Client: What is the target?

Consultant: Ferrous iron transport protein A from the TACK group of archaea, or possibly one domain of it. The site combines a helix, strands and an adjoining loop.

Client: The target sequence is MEAVSLDSVREGARVTVLQINGDGWVRRLYQMGVLPGSKLEVVFNRGFGPLIVRVGDTEISIGRGIARKILVRVDES

The starting nanobody is QVQLQESGGGLVQAGGSLRLSCAVSGSIFGIHFVDWYRQAPGKQRELVASLSGGGNTLYADSVKGRFTITRDNAKNTVYLQMNSLKPEDTAVYYCHAVIALDEDGYLVRQYWGQGTQVTVSS

Backbone model:
Amino acid sequence: MEAVSLDSVREGARVTVLQINGDGWVRRLYQMGVLPGSKLEVVFNRGFGPLIVRVGDTEISIGRGIARKILVRVDES
Amino acid sequence: QVQLQESGGGLVQAGGSLRLSCAVSGSIFGIHFVDWYRQAPGKQRELVASLSGGGNTLYADSVKGRFTITRDNAKNTVYLQMNSLKPEDTAVYYCHAVIALDEDGYLVRQYWGQGTQVTVSS
């Protein structure tokens, strides 16, 4: 099982958050439901601009700089 | 409520030009992406151009060098300048946007316009 950064994950993939490497901004992610163990679906990834992910019934924007610091496991292929 | 309104479509001869507009109305905190898609009869909808809030652009190979996406932030309007039009550009063109719903830009929602017809005759 291989960990990858969230910014590299293709649209439509479901992932489990493994680790968030950062400070300061991590609290906001936790408030939005993005923390180790969380299930996310990558809804939108153009390779530039923010990623759009679904957490439960909510879509949220995650900037690419932050997404690079979020390690995930892709759960399905 | 947020609405996208396309305009500027029509009939044009091959080699001609059109400029499509997409006006974004309603209470918004910002635009992460604005895109143009098109759908020709019997084909799947395809991405034509995308513009991010940071100014990055993406174009389908079939329109590179001929189409340009731009934005007027003061009017909350996005444009698609279409030059050197070909009959194969004939399609309904749809505006699509990813809109921030909160001040911090974290909550988002996707919106689609109703489409505007572009017909390029030989």

How are changes judged?

Consultant: Structures and binding outcomes alike are computed, not measured. Numbering runs sequentially along each chain, without an antibody scheme. Each trial changes the parent, the best binder so far.

Client: Binder Tyr106 lies against target Arg28 and Met32, and binder Val108 against target Ile52, Glu59 and Ile60. Both CDR3 residues make backbone hydrogen bonds to the target. Good or bad for predicted binding: Y106E with V108W?

Consultant: Bad, and the complex cannot be placed reliably. Charge beside a nonpolar patch or excess bulk along the strand could be responsible.

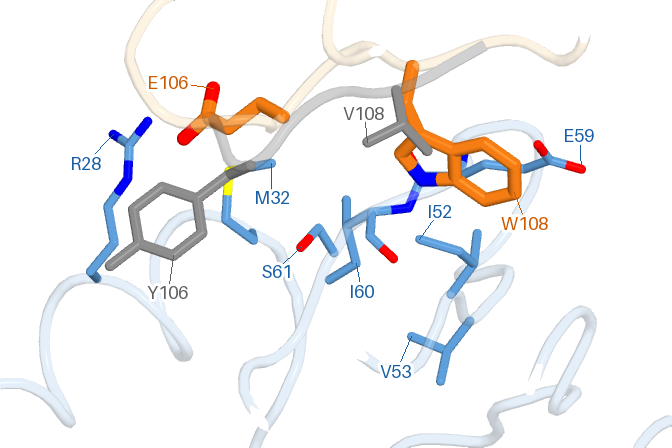
Y106E and V108W overlaid on the parent's pose near target Arg28, Met32 and Glu59, with old side chains gray, new ones orange and target residues blue. Only one of the repeated predictions is pictured each time, with dashes for its possible hydrogen bonds; only those that persist from model to model count as bonds in the text.

Client: Is the modelled effect of Y106D with R109A positive, negative, or null? The tyrosine's backbone bonds to target Ser61, while binder Arg109 has no lasting contact.

Consultant: Negative, again without a dependable pose. Both trials put an acid at 106, suggesting that nonpolar contact matters more there than a charge to complement target Arg28.

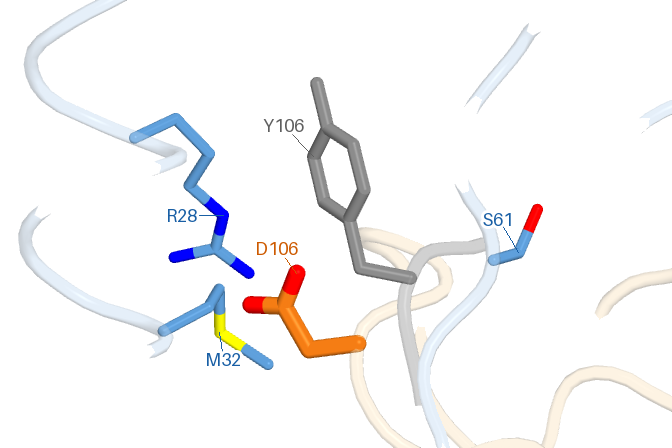
Y106D overlaid on the parent's pose near target Arg28, Met32 and Ser61.

Client: Binder Asn56 rests on target Phe48, and binder Gln110 grazes target Val43 and Glu59. What is the expected affinity change for N56V with Q110R?

Consultant: None to speak of, so the parent stays. The valine still meets Phe48. The arginine contacts Val43 and forms a salt bridge with Glu59, but nearby target Arg54 may offset that attraction.

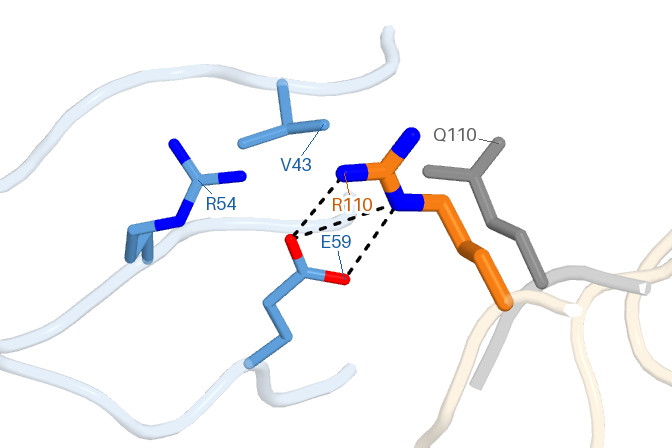
Q110R beside target Val43, Arg54 and Glu59.

Client: Take the same tyrosine, on target Arg28 and Met32, and the same lightly engaged glutamine. Good or bad in the predictions: Y106M with Q110L?

Consultant: Very good, and this becomes the parent. Binder Met106 keeps the Ser61 backbone bond and touches target Arg28 and Ile60, while binder Leu110 lies against target Glu59. Flexible nonpolar side chains may fit these surfaces better, though neither change can take the credit alone.

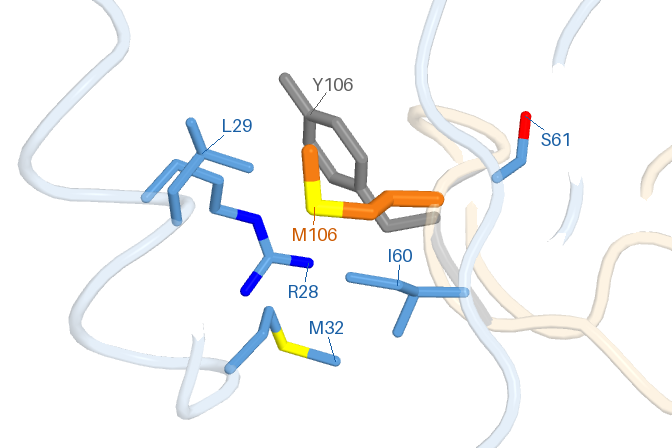
Y106M among target Arg28, Leu29, Met32, Ile60 and Ser61.

Client: In CDR2, Ser50 hydrogen-bonds to target Arg46 and Ser52 touches target Phe48. Is the computed effect of S50D with S52L positive, negative, or null?

Consultant: Strongly negative, with no trustworthy pose. Binder Asp35 already pairs with Arg46, so another acid may be unwelcome, or leucine may crowd Phe48.

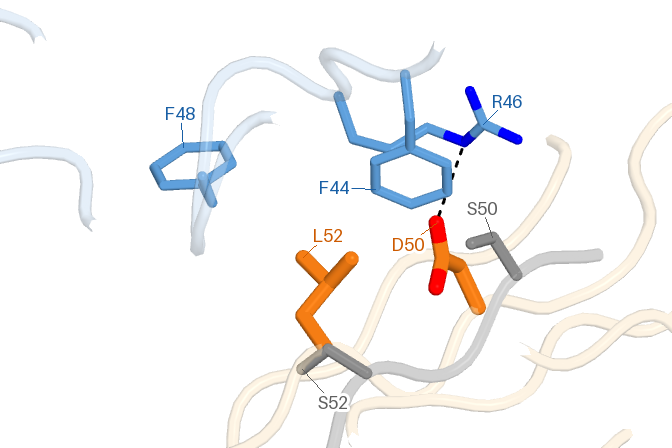
S50D and S52L near target Phe44, Arg46 and Phe48.

Client: Binder Gly105 only brushes target Ser61. What affinity change is expected for G105I?

Consultant: A decrease. A backbone hydrogen bond to Ser61 appears, but binder Asp102 loses its salt bridge with target Arg28. Glycine may allow a CDR3 turn that a branched residue distorts.

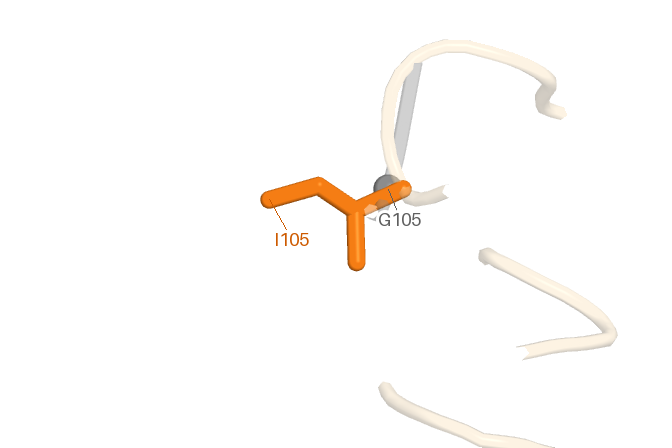
G105I, with no target residue close enough to be drawn.

Client: Binder Ser50 bonds to target Arg46, and binder Leu107 skims target Met32, Thr58 and Glu59. Good or bad for modelled binding: S50A with L107Y?

Consultant: Bad. Alanine hardly reaches Arg46, tyrosine settles on Thr58, and binder Asp35 loses touch with target Phe44. Giving up a hydrogen bond without adding packing at 50 may be part of the cost.

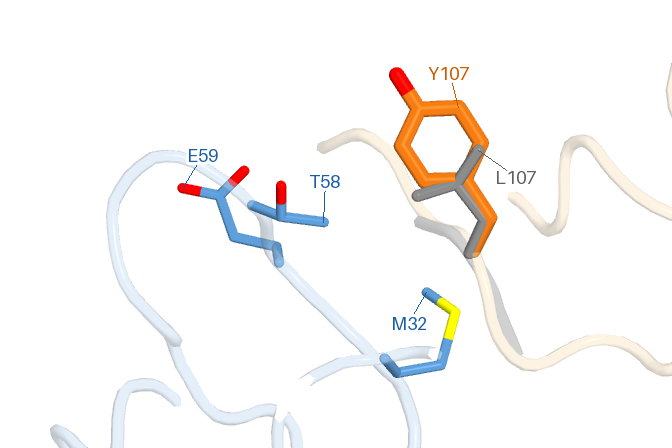
L107Y near target Met32, Thr58 and Glu59.

Client: Phe33 in CDR1 spans target Phe44, Arg46, Phe48, Gly49 and Pro50. Is the predicted effect of F33T with S50R, replacing that Arg46-bonded serine, positive, negative, or null?

Consultant: Strongly negative, and the binding mode becomes uncertain. Threonine probably cannot cover the loop as the ring does, and arginine would face the like charge of Arg46.

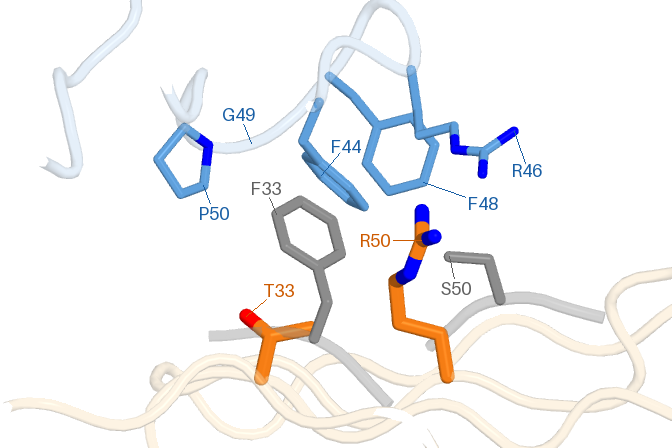
F33T and S50R near target Phe44, Arg46, Phe48, Gly49 and Pro50.

Client: Binder Asp104 forms a salt bridge with target Arg28. What is the expected affinity change for D104S?

Consultant: Essentially none, and the parent stays. Serine only grazes Arg28. Binder Val108 gains contact with target Ser61, while binder His96 loses target Phe44. The bridge seems dispensable, perhaps because binder Asp102 can also pair with Arg28.

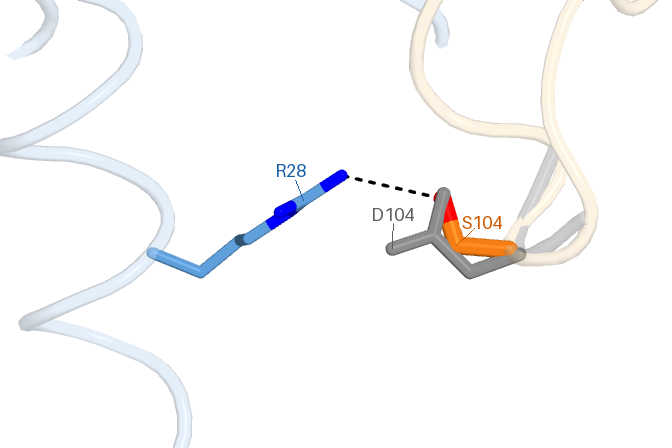
D104S beside target Arg28.

Client: Good or bad for predicted binding: S50V alone, replacing the hydrogen-bond partner of target Arg46?

Consultant: Good, and it joins the parent. Valine nestles against target Arg46 and Phe48. Binder Phe33 gains target Ile52, while it and binder Asp35 lose target Phe44. Compact nonpolar packing apparently outweighs the hydrogen bond, and alanine may have been too small to supply it.

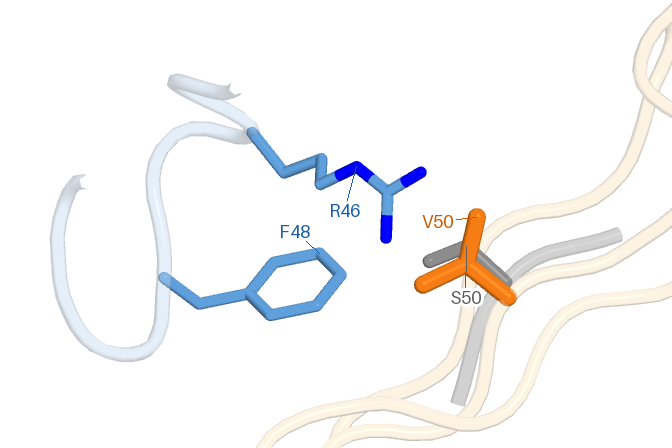
S50V against target Arg46 and Phe48.

Client: Binder Ser52 and Leu58 both touch target Phe48. Is the modelled effect of S52W with L58K positive, negative, or null?

Consultant: Strongly negative. Both new residues still reach Phe48, but binder Asn56 loses it and binder His32 leaves target Pro50. Other contacts shift or appear, suggesting that tryptophan's bulk forces a poorer fit, though lysine may contribute.

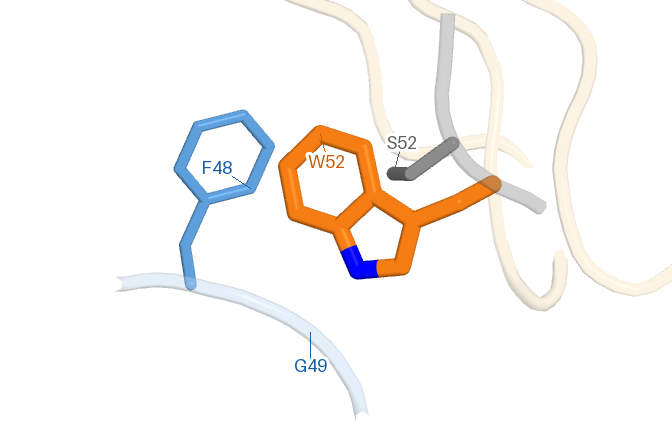
S52W near target Phe48 and Gly49.

Client: What is the expected affinity change for I28K with S52W? Binder Ile28 has no regular target contact, and the serine sits against Phe48.

Consultant: A large decrease. Lysine makes no lasting contact either. Tryptophan covers target Phe48, Gly49 and Pro50, but binder Phe33 loses Arg46 and Phe48, and binder His32 again loses Pro50. The ring seems to displace CDR1 from the target loop.

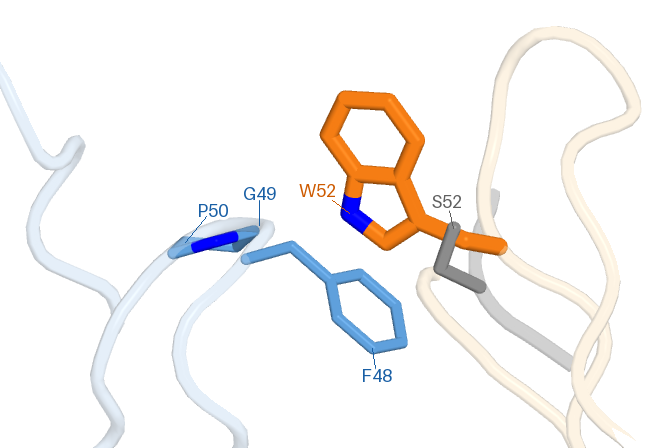
S52W against target Phe48, Gly49 and Pro50.

Client: Binder Asn56 touches target Phe48, and binder Gly105 is at the fringe of target Ser61. Good or bad in the predictions: N56M with G105N?

Consultant: Bad. The contacts stay much the same and do not explain it, although losing the glycine was also unfavorable earlier.

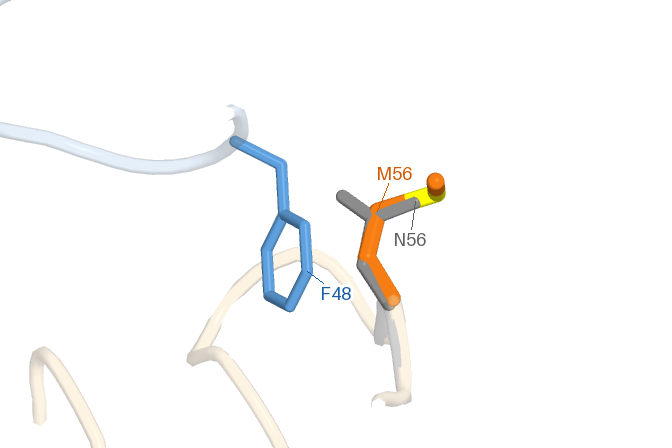
N56M beside target Phe48.

Client: Binder Phe33 now covers target Arg46, Phe48, Gly49, Pro50 and Ile52, and binder Met106 meets target Arg28, Leu29 and Met32. Is the computed effect of F33Y with M106L positive, negative, or null?

Consultant: Negative. Tyrosine hydrogen-bonds to the backbone of Phe48 and Pro50 but covers less of the loop. Leucine keeps the Ser61 backbone bond and trades Leu29 for target Ile60. Burying a hydroxyl or losing methionine's reach could be the cost.

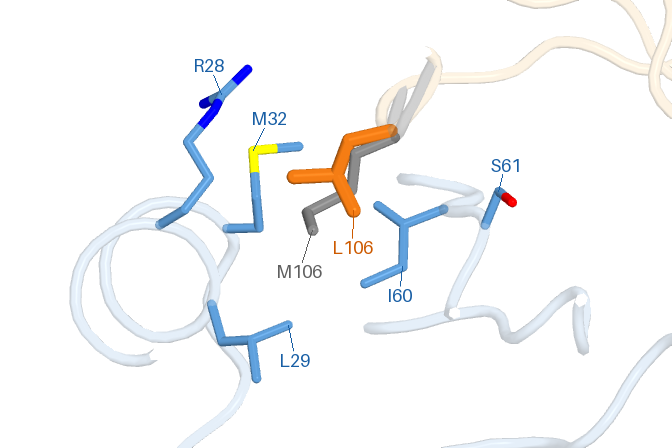
M106L among target Arg28, Leu29, Met32, Ile60 and Ser61.

Client: What affinity change is expected for F33L with L110G? The phenylalanine covers that loop, and the leucine lies on target Phe44 and Glu59.

Consultant: A large decrease, with no credible placement of the binder. Both changes shrink side chains, probably stripping packing from two parts of the site.

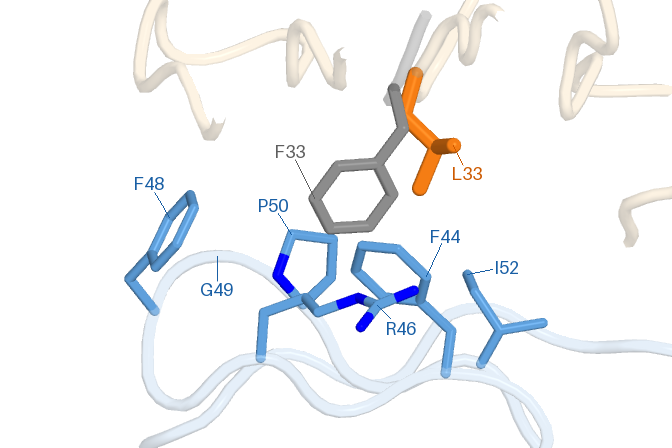
F33L near target Phe44, Arg46, Phe48, Gly49, Pro50 and Ile52.

Client: Binder His32 touches target Pro50 and hydrogen-bonds to target Ser61. Good or bad for modelled binding: H32Q with L110D, replacing the leucine on Phe44 and Glu59?

Consultant: Very bad, and the pose is unreliable. Aspartate could repel target Glu59, while glutamine may fit Pro50 less well than a flat ring.

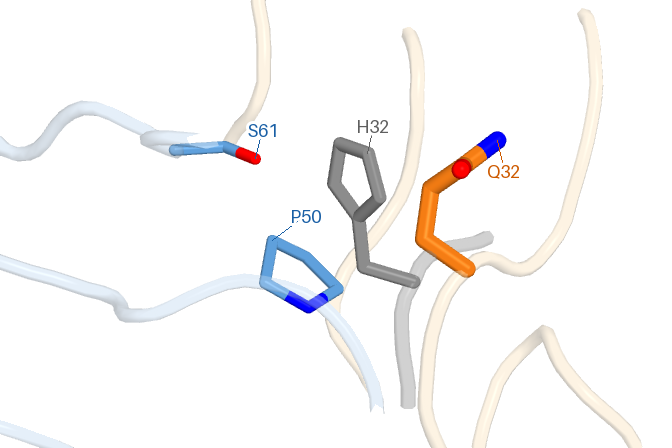
H32Q overlaid on the parent's pose near target Pro50 and Ser61.

Client: Binder Ile28 stays clear of the target, while binder Leu110 contacts target Phe44 and Glu59. Is the predicted effect of I28K with L110R positive, negative, or null?

Consultant: Positive, and both are kept. Lysine has no lasting contact. Arginine retains Phe44 and forms a salt bridge with Glu59, despite nearby target Arg54. That combination is the likelier cause, but it is not isolated, and arginine here brought no gain alongside N56V in the starting design.

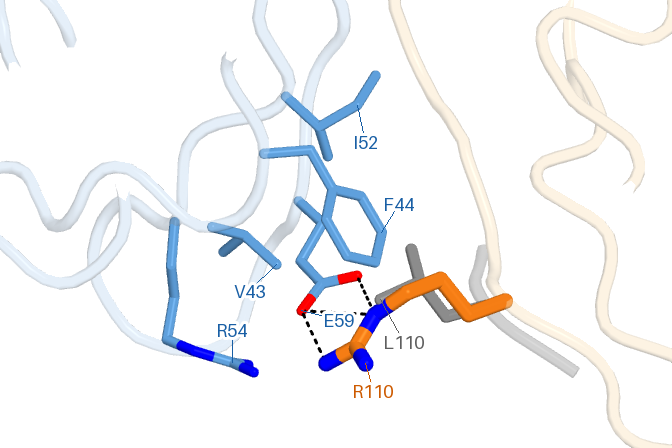
L110R among target Val43, Phe44, Ile52, Arg54 and Glu59.

Client: Which design comes out best?

Consultant: The one carrying I28K, S50V, Y106M and Q110R, the last by way of leucine. It is predicted to bind far better than the start, with a confidently modelled interface.

Its sequence is QVQLQESGGGLVQAGGSLRLSCAVSGSKFGIHFVDWYRQAPGKQRELVAVLSGGGNTLYADSVKGRFTITRDNAKNTVYLQMNSLKPEDTAVYYCHAVIALDEDGMLVRRYWGQGTQVTVSS

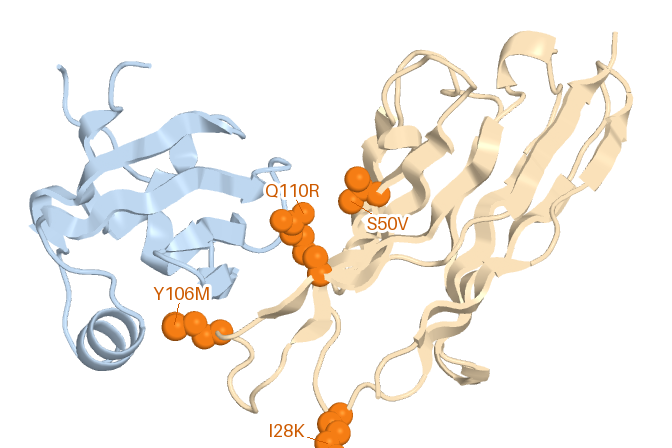
The whole final complex, with the target pale blue, the binder pale orange and side chains differing from the start as orange spheres.

Client: What does this target want from a binder?

Consultant: Against the target loop around Phe48, the predictions favor binder Phe33 with His32 beside it, a compact nonpolar valine at 50 and a small residue at 52. Binder Asp35 and Tyr37 supply polar partners for target Arg46, though neither was varied.

Along the target helix and strand, they favor glycine at binder position 105 and flexible, nonpolar methionine at 106, with the backbones of 106 and 108 bonding to target Ser61 and Glu59. Position 110 suits a long side chain that reaches target Phe44, preferably one that also pairs with Glu59. Binder Asp104 appears optional.

The predictions argue against acids at 106 or 110, either charge at 50, bulk at 52 or 108, and replacing Phe33 or Gly105. Most of those warnings come from paired changes, so they are less certain position by position.